# Reading an antibody interface with a 4Fe-4S dicluster protein

A loop phenylalanine, met by several heavy-chain side chains at once, was the most distinctive residue of this site on the 4Fe-4S dicluster domain-containing protein from Thermoprotei. The binder was an antibody Fv. All structures and outcomes here were computed, and nothing was measured in an assay.

Target sequence: MSGEITNVISKDNGRFRVNIIIDRCKECGLCVYVCPRRVLRISNRINKLGYRTVEPAHIERCIGCRSCEYVCPDFAIFIEVVKK

Starting design: VH: EVQLQESGPSLVKPSQTLSLTCSVTGDSVSNQVWSWIRKFPGNKLEYMGYIYRGGHTLYHPSLKSRISITRDTSKNQYYLQLNSVTTEDTATYYCASHRSGVWGAGTTVTVSS VL: DIVLTQSPATLSVTPGDSVSLSCRASQSVFTLLHWYQQKSHESPRLLIKYASTLQSGIPSRFSGSGSGTDFTLSINSVETEDFGMYFCQQSFTQIPTFGGGTKLEIK

Binder residues are marked HC for the heavy chain or LC for the light chain, and numbered sequentially along each. At the start, the heavy chain lay against target Y70 through F75, while the light chain covered target strand residues V8, I21, F78 and E80 and reached target R24, R66 and E69. Each variant was made from the running best, initially the starting design.

## The strand surface and the loop around target F75

LC F30S replaced a CDR-L1 phenylalanine that rested on target V8, F78 and E80. The variant scored far below the starting design. It could not be placed reliably on the target, but small, polar serine probably left bare a surface that the ring had covered.

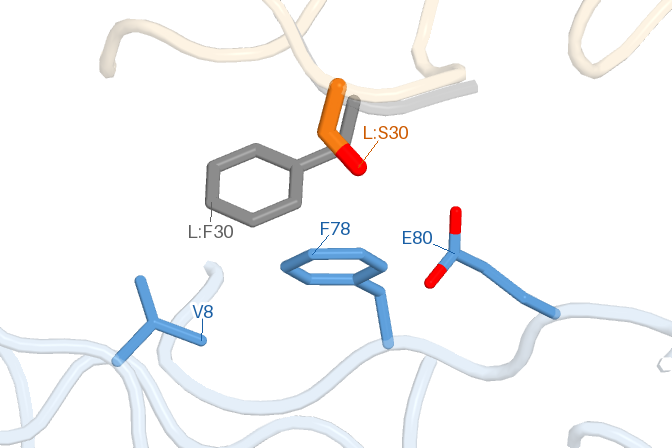
LC F30S is laid onto the earlier pose beside target V8, F78 and E80, with the old side chain gray, the new one orange and target residues blue. Only one of the repeated predictions is pictured each time, with dashes for its possible hydrogen bonds; the discussion ignores those that don't recur across predictions.

In CDR-H3, HC H98E exchanged a histidine lying against target F75 for glutamate. This was predicted to impair binding severely, and no dependable pose emerged. A carboxylate is costly to shield from water, and may have been especially unwelcome beside an aromatic ring whose neighbor, target D74, is also acidic.

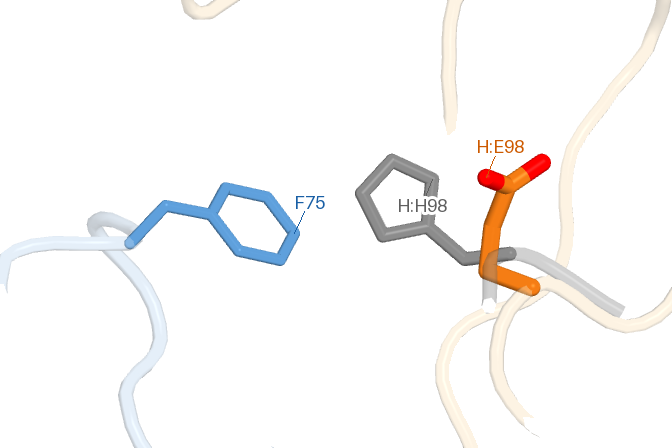
HC H98E is overlaid on the earlier pose with target F75.

LC Q94R put arginine in place of a CDR-L3 glutamine that touched target R24. The modelled interface improved, and the variant became the running best. The arginine formed a salt bridge with target D74, suggesting that its length and positive charge let it reach a partner that glutamine had not used.

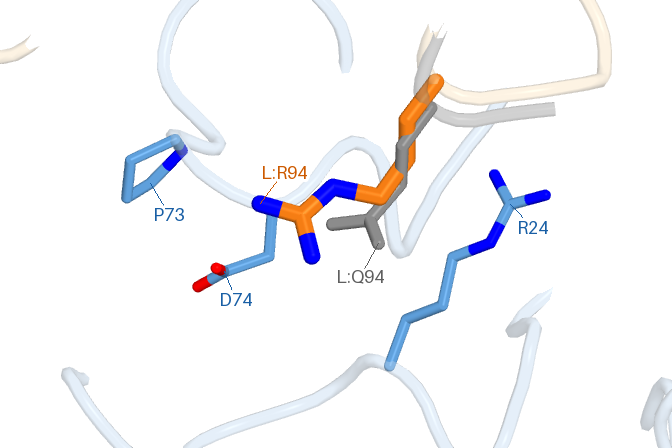
LC Q94R is shown with target R24, P73 and D74.

LC F30L substituted leucine for the ring spanning target V8, F78 and E80. The edit was predicted to be very damaging, leaving the binder's position uncertain. Taken with serine, this suggested that hydrophobicity alone was insufficient, and that the patch favored the reach and flat face of phenylalanine.

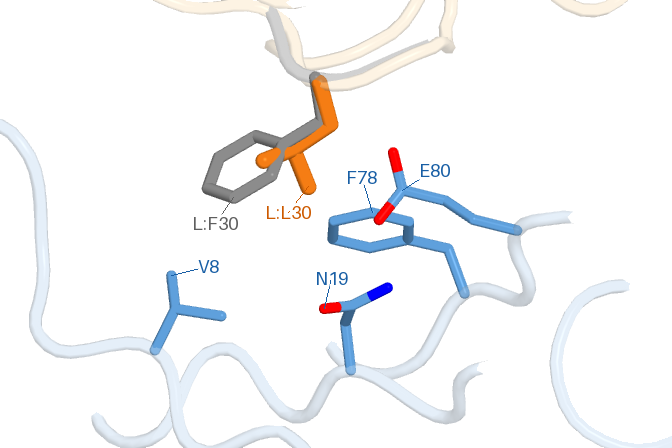
LC F30L is superimposed on the earlier pose with target V8, N19, F78 and E80.

HC H98R changed the histidine against target F75 to arginine. It was predicted to improve binding and joined LC Q94R in the running best. The new side chain still lay against target F75, with no salt bridge. Arginine's flat, cationic end can pair well with aromatic rings, and a preference for positive charge would also fit the glutamate result.

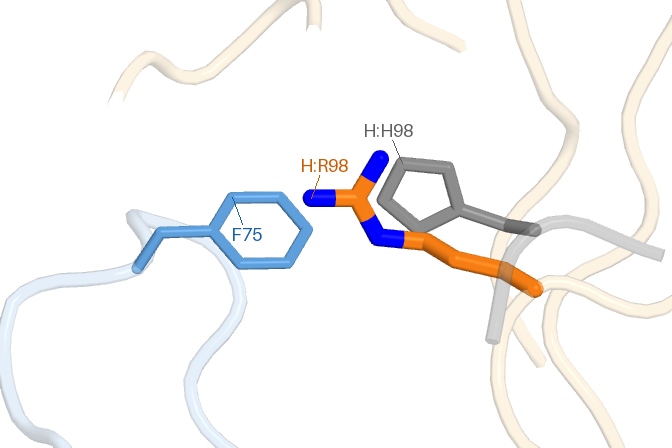
HC H98R is shown beside target F75.

## The light-chain aromatics and CDR-H3

LC F92L altered a CDR-L3 residue that now touched target I21 and F78 and made a backbone hydrogen bond to target R24. The modelled interface deteriorated sharply, and new contacts could not be assigned with confidence. Leucine offers the same backbone groups, so lost ring packing was the likelier cause.

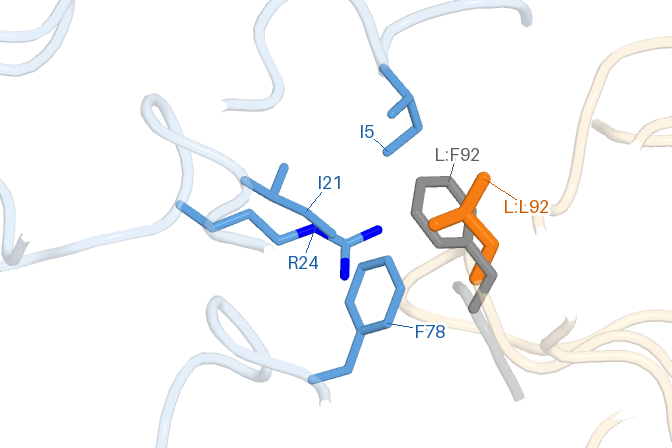
LC F92L is shown with target I5, I21, R24 and F78.

In CDR-L2, LC Y50M replaced a tyrosine that leaned on target R66 and hydrogen-bonded to target E69. This variant scored far below the running best and had no trustworthy pose. Methionine has neither a ring to lay against arginine nor a hydroxyl to offer glutamate, and either loss could have mattered.

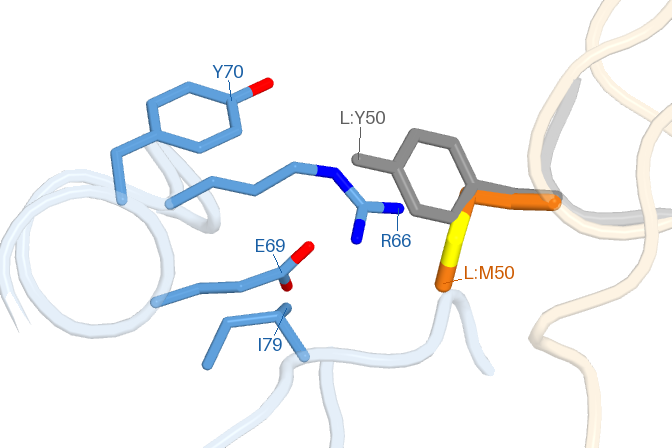
LC Y50M is laid onto the earlier pose with target R66, E69, Y70 and I79.

HC R98N and HC R99A together removed the CDR-H3 arginines, which contacted target F75 and Y70, respectively. The pair was predicted to impair binding greatly, and the binder could not be positioned reliably. Shorter, neutral side chains plausibly gave up contact with both rings, although the share of each edit remained unknown.

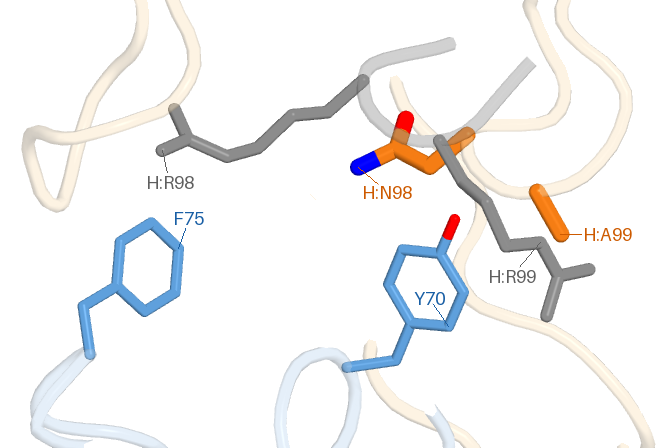
HC R98N and HC R99A are shown with target Y70 and F75.

The next variant combined LC F30Y, at the ring covering target V8, F78 and E80, with LC L32D, at a leucine touching target F78. It was predicted to be highly damaging and yielded no clear pose. Aspartate would be a poor partner for a nonpolar ring, but the added hydroxyl might also have crowded the patch. Tyrosine was not tested alone, so neither edit could be singled out.

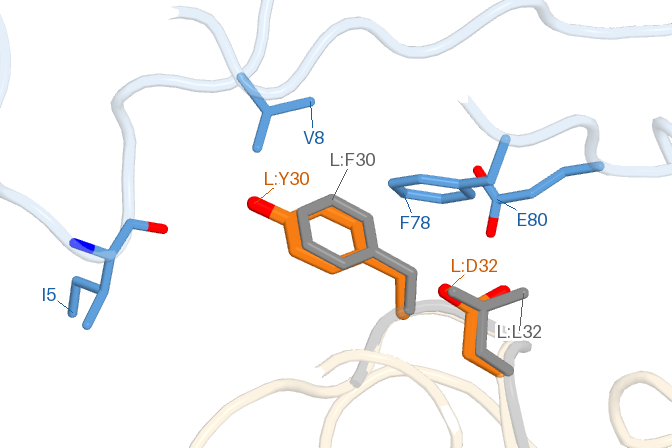
LC F30Y and LC L32D are overlaid on the earlier pose with target I5, V8, F78 and E80.

LC L32F enlarged that same leucine beside target F78. The modelled interface deteriorated greatly, with no reliable contacts to inspect. Since the position stayed hydrophobic, shape was the likely problem: a rigid ring may not have fitted where LC F30 and LC F92 also converged on target F78.

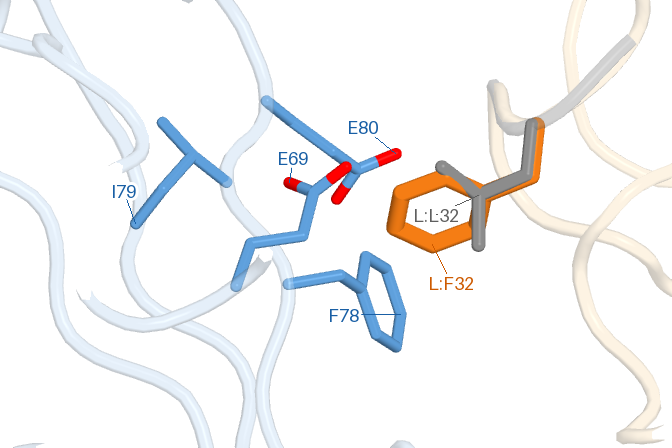
LC L32F is superimposed on the earlier pose with target E69, F78, I79 and E80.

## The target loop and the acidic side chains

HC H56L changed a CDR-H2 histidine that only grazed target P73. The edit was predicted to be tolerated, scoring about level with the running best, and was not carried forward. Leucine brushed the proline just as lightly, consistent with a position at the margin of the interface.

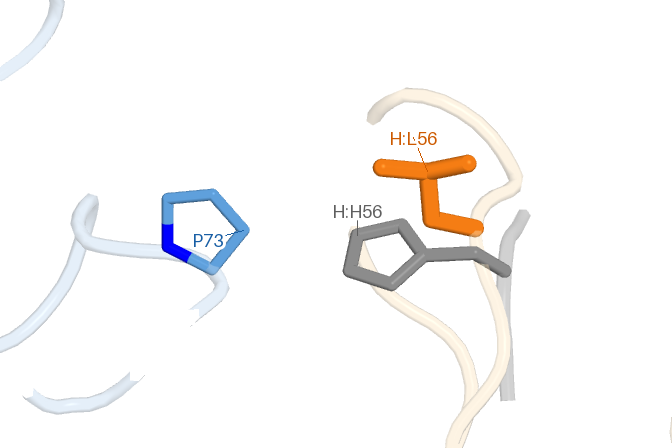
HC H56L is shown near target P73.

HC R98E reversed the charge of the arginine resting on target F75. The variant scored far below the running best, and its placement was unresolved. Glutamate had now fared poorly in place of both histidine and arginine, strengthening the inference that this part of the target disfavored negative charge.

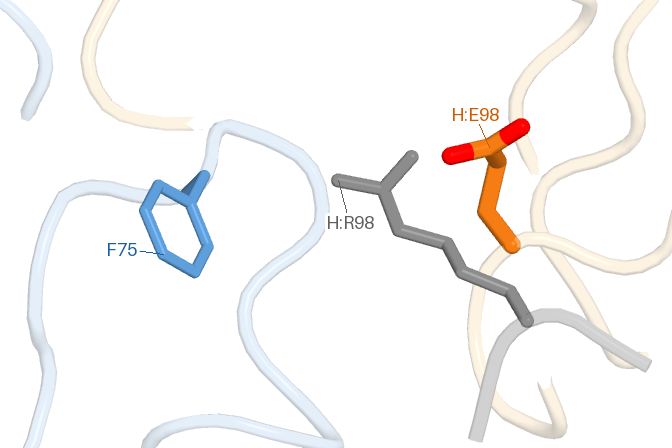
HC R98E is shown beside target F75.

LC T31I and LC Y50F each removed a hydroxyl. The threonine had touched target E80 and held it through backbone and side-chain hydrogen bonds, while the tyrosine had lain on target R66 and bonded to target E69. Together the edits were predicted to impair binding severely. No credible pose remained, but depriving the glutamates of hydrogen-bond donors was a plausible cause. Either edit, or both, could have been responsible.

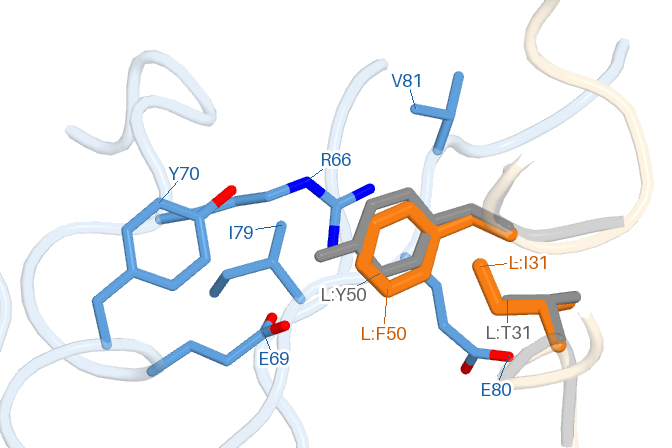
LC T31I and LC Y50F are laid onto the earlier pose with target R66, E69, Y70, I79, E80 and V81.

## The CDR-H2 and CDR-L3 contacts

HC Y50W enlarged a ring that contacted target F75, while LC T93V replaced a threonine skimming target R24. The variant scored below the running best and was set aside. Tryptophan kept the contact with target F75, valine lightly brushed target R24 and F75, and LC Y50 gained packing against target E69. These contacts did not explain the decline or show which edit caused it.

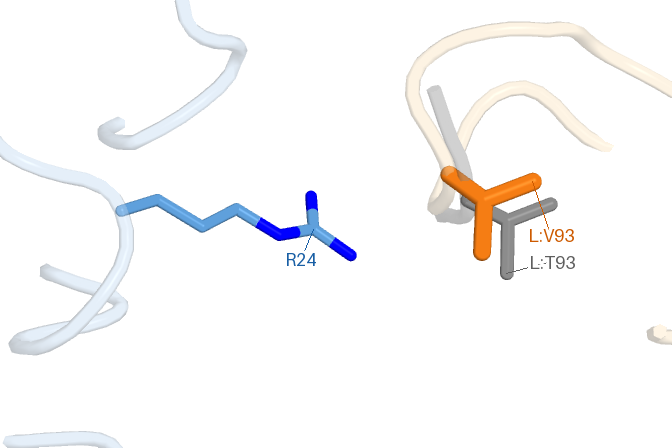
LC T93V is shown with target R24.

HC H56L was then paired with LC T93N, at positions that made only glancing contact with target P73 and R24, respectively. The combination was predicted to be advantageous, and both edits entered the running best. Leucine had no consistent target contact, and asparagine still only grazed target R24. Because HC H56L alone had made little difference in the same background, the gain probably came from LC T93N or from the pairing, though the contacts offered no reason for it.

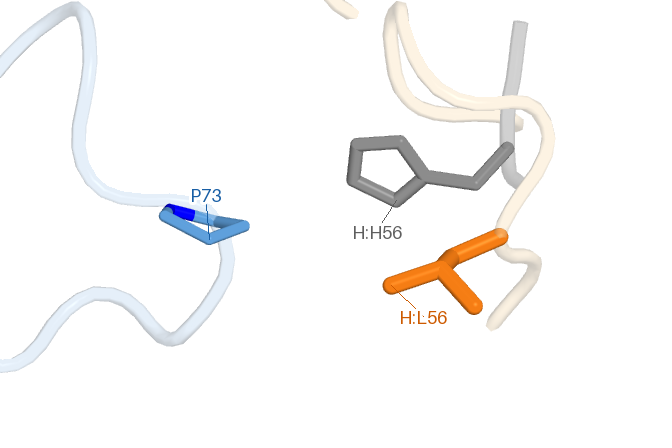
HC H56L is drawn with target P73.

HC Y52R replaced a tyrosine that lay on target P73 and hydrogen-bonded to the backbone of target V71. Predicted binding was about unchanged, so the running best kept its tyrosine. Arginine also lay against target P73 and bonded to that residue's backbone instead, apparently trading one arrangement for a comparable one.

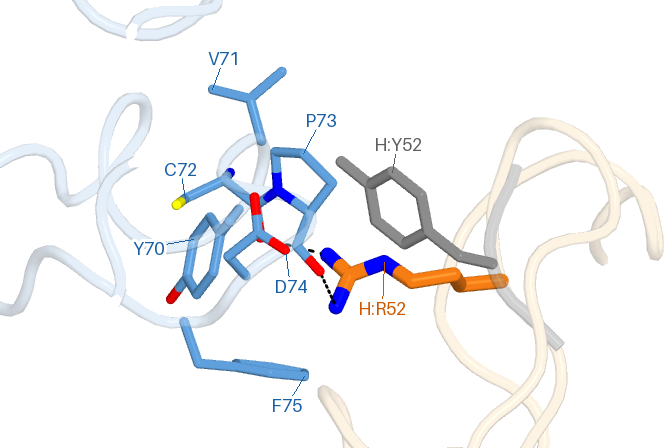
HC Y52R is shown with target Y70, V71, C72, P73, D74 and F75.

## The interface as a whole

The best design overall carried HC H56L, HC H98R, LC T93N and LC Q94R. It scored far above the starting design, and its interface was predicted with moderate confidence.

Final design: VH: EVQLQESGPSLVKPSQTLSLTCSVTGDSVSNQVWSWIRKFPGNKLEYMGYIYRGGLTLYHPSLKSRISITRDTSKNQYYLQLNSVTTEDTATYYCASRRSGVWGAGTTVTVSS VL: DIVLTQSPATLSVTPGDSVSLSCRASQSVFTLLHWYQQKSHESPRLLIKYASTLQSGIPSRFSGSGSGTDFTLSINSVETEDFGMYFCQQSFNRIPTFGGGTKLEIK

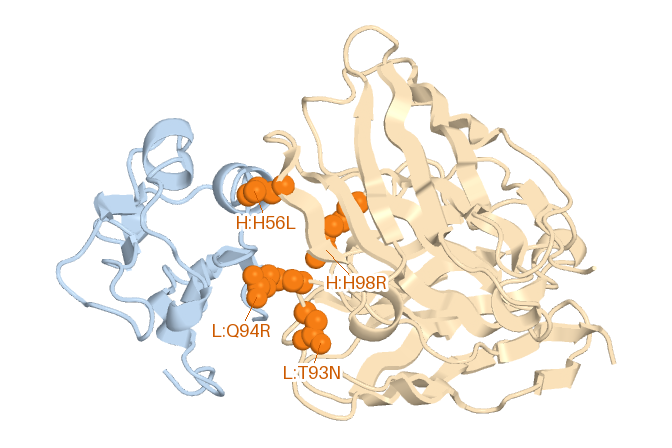
The whole final complex is shown with the target pale blue, the binder pale orange and side chains that differ from the start as orange spheres.

On the target's strands, the predictions favored closely fitted nonpolar side chains: phenylalanine at LC 30 and LC 92 and leucine at LC 32, all gathered on target F78. Beside them, they favored keeping LC T31 and LC Y50 as hydrogen-bond partners for target E80 and E69, although the threonine was never edited alone.

Around target Y70 and F75, the predictions favored arginine at HC 98 and LC 94, with HC R99 and HC Y50 retained on the weaker evidence of paired edits. LC R94 first bridged to target D74 but lay against target R24 and F75 in the final model, so its value may not depend on that salt bridge. HC 52 accepted tyrosine or arginine, each able to cover target P73 and bond to the nearby backbone. At the margin, HC 56 tolerated leucine, which was favored together with asparagine at LC 93.

The predictions argued against an acid at HC 98, removing both CDR-H3 arginines, putting phenylalanine at LC 32, stripping the hydroxyls from LC 31 and LC 50 together, and trading the contacting light-chain rings for smaller or more flexible side chains.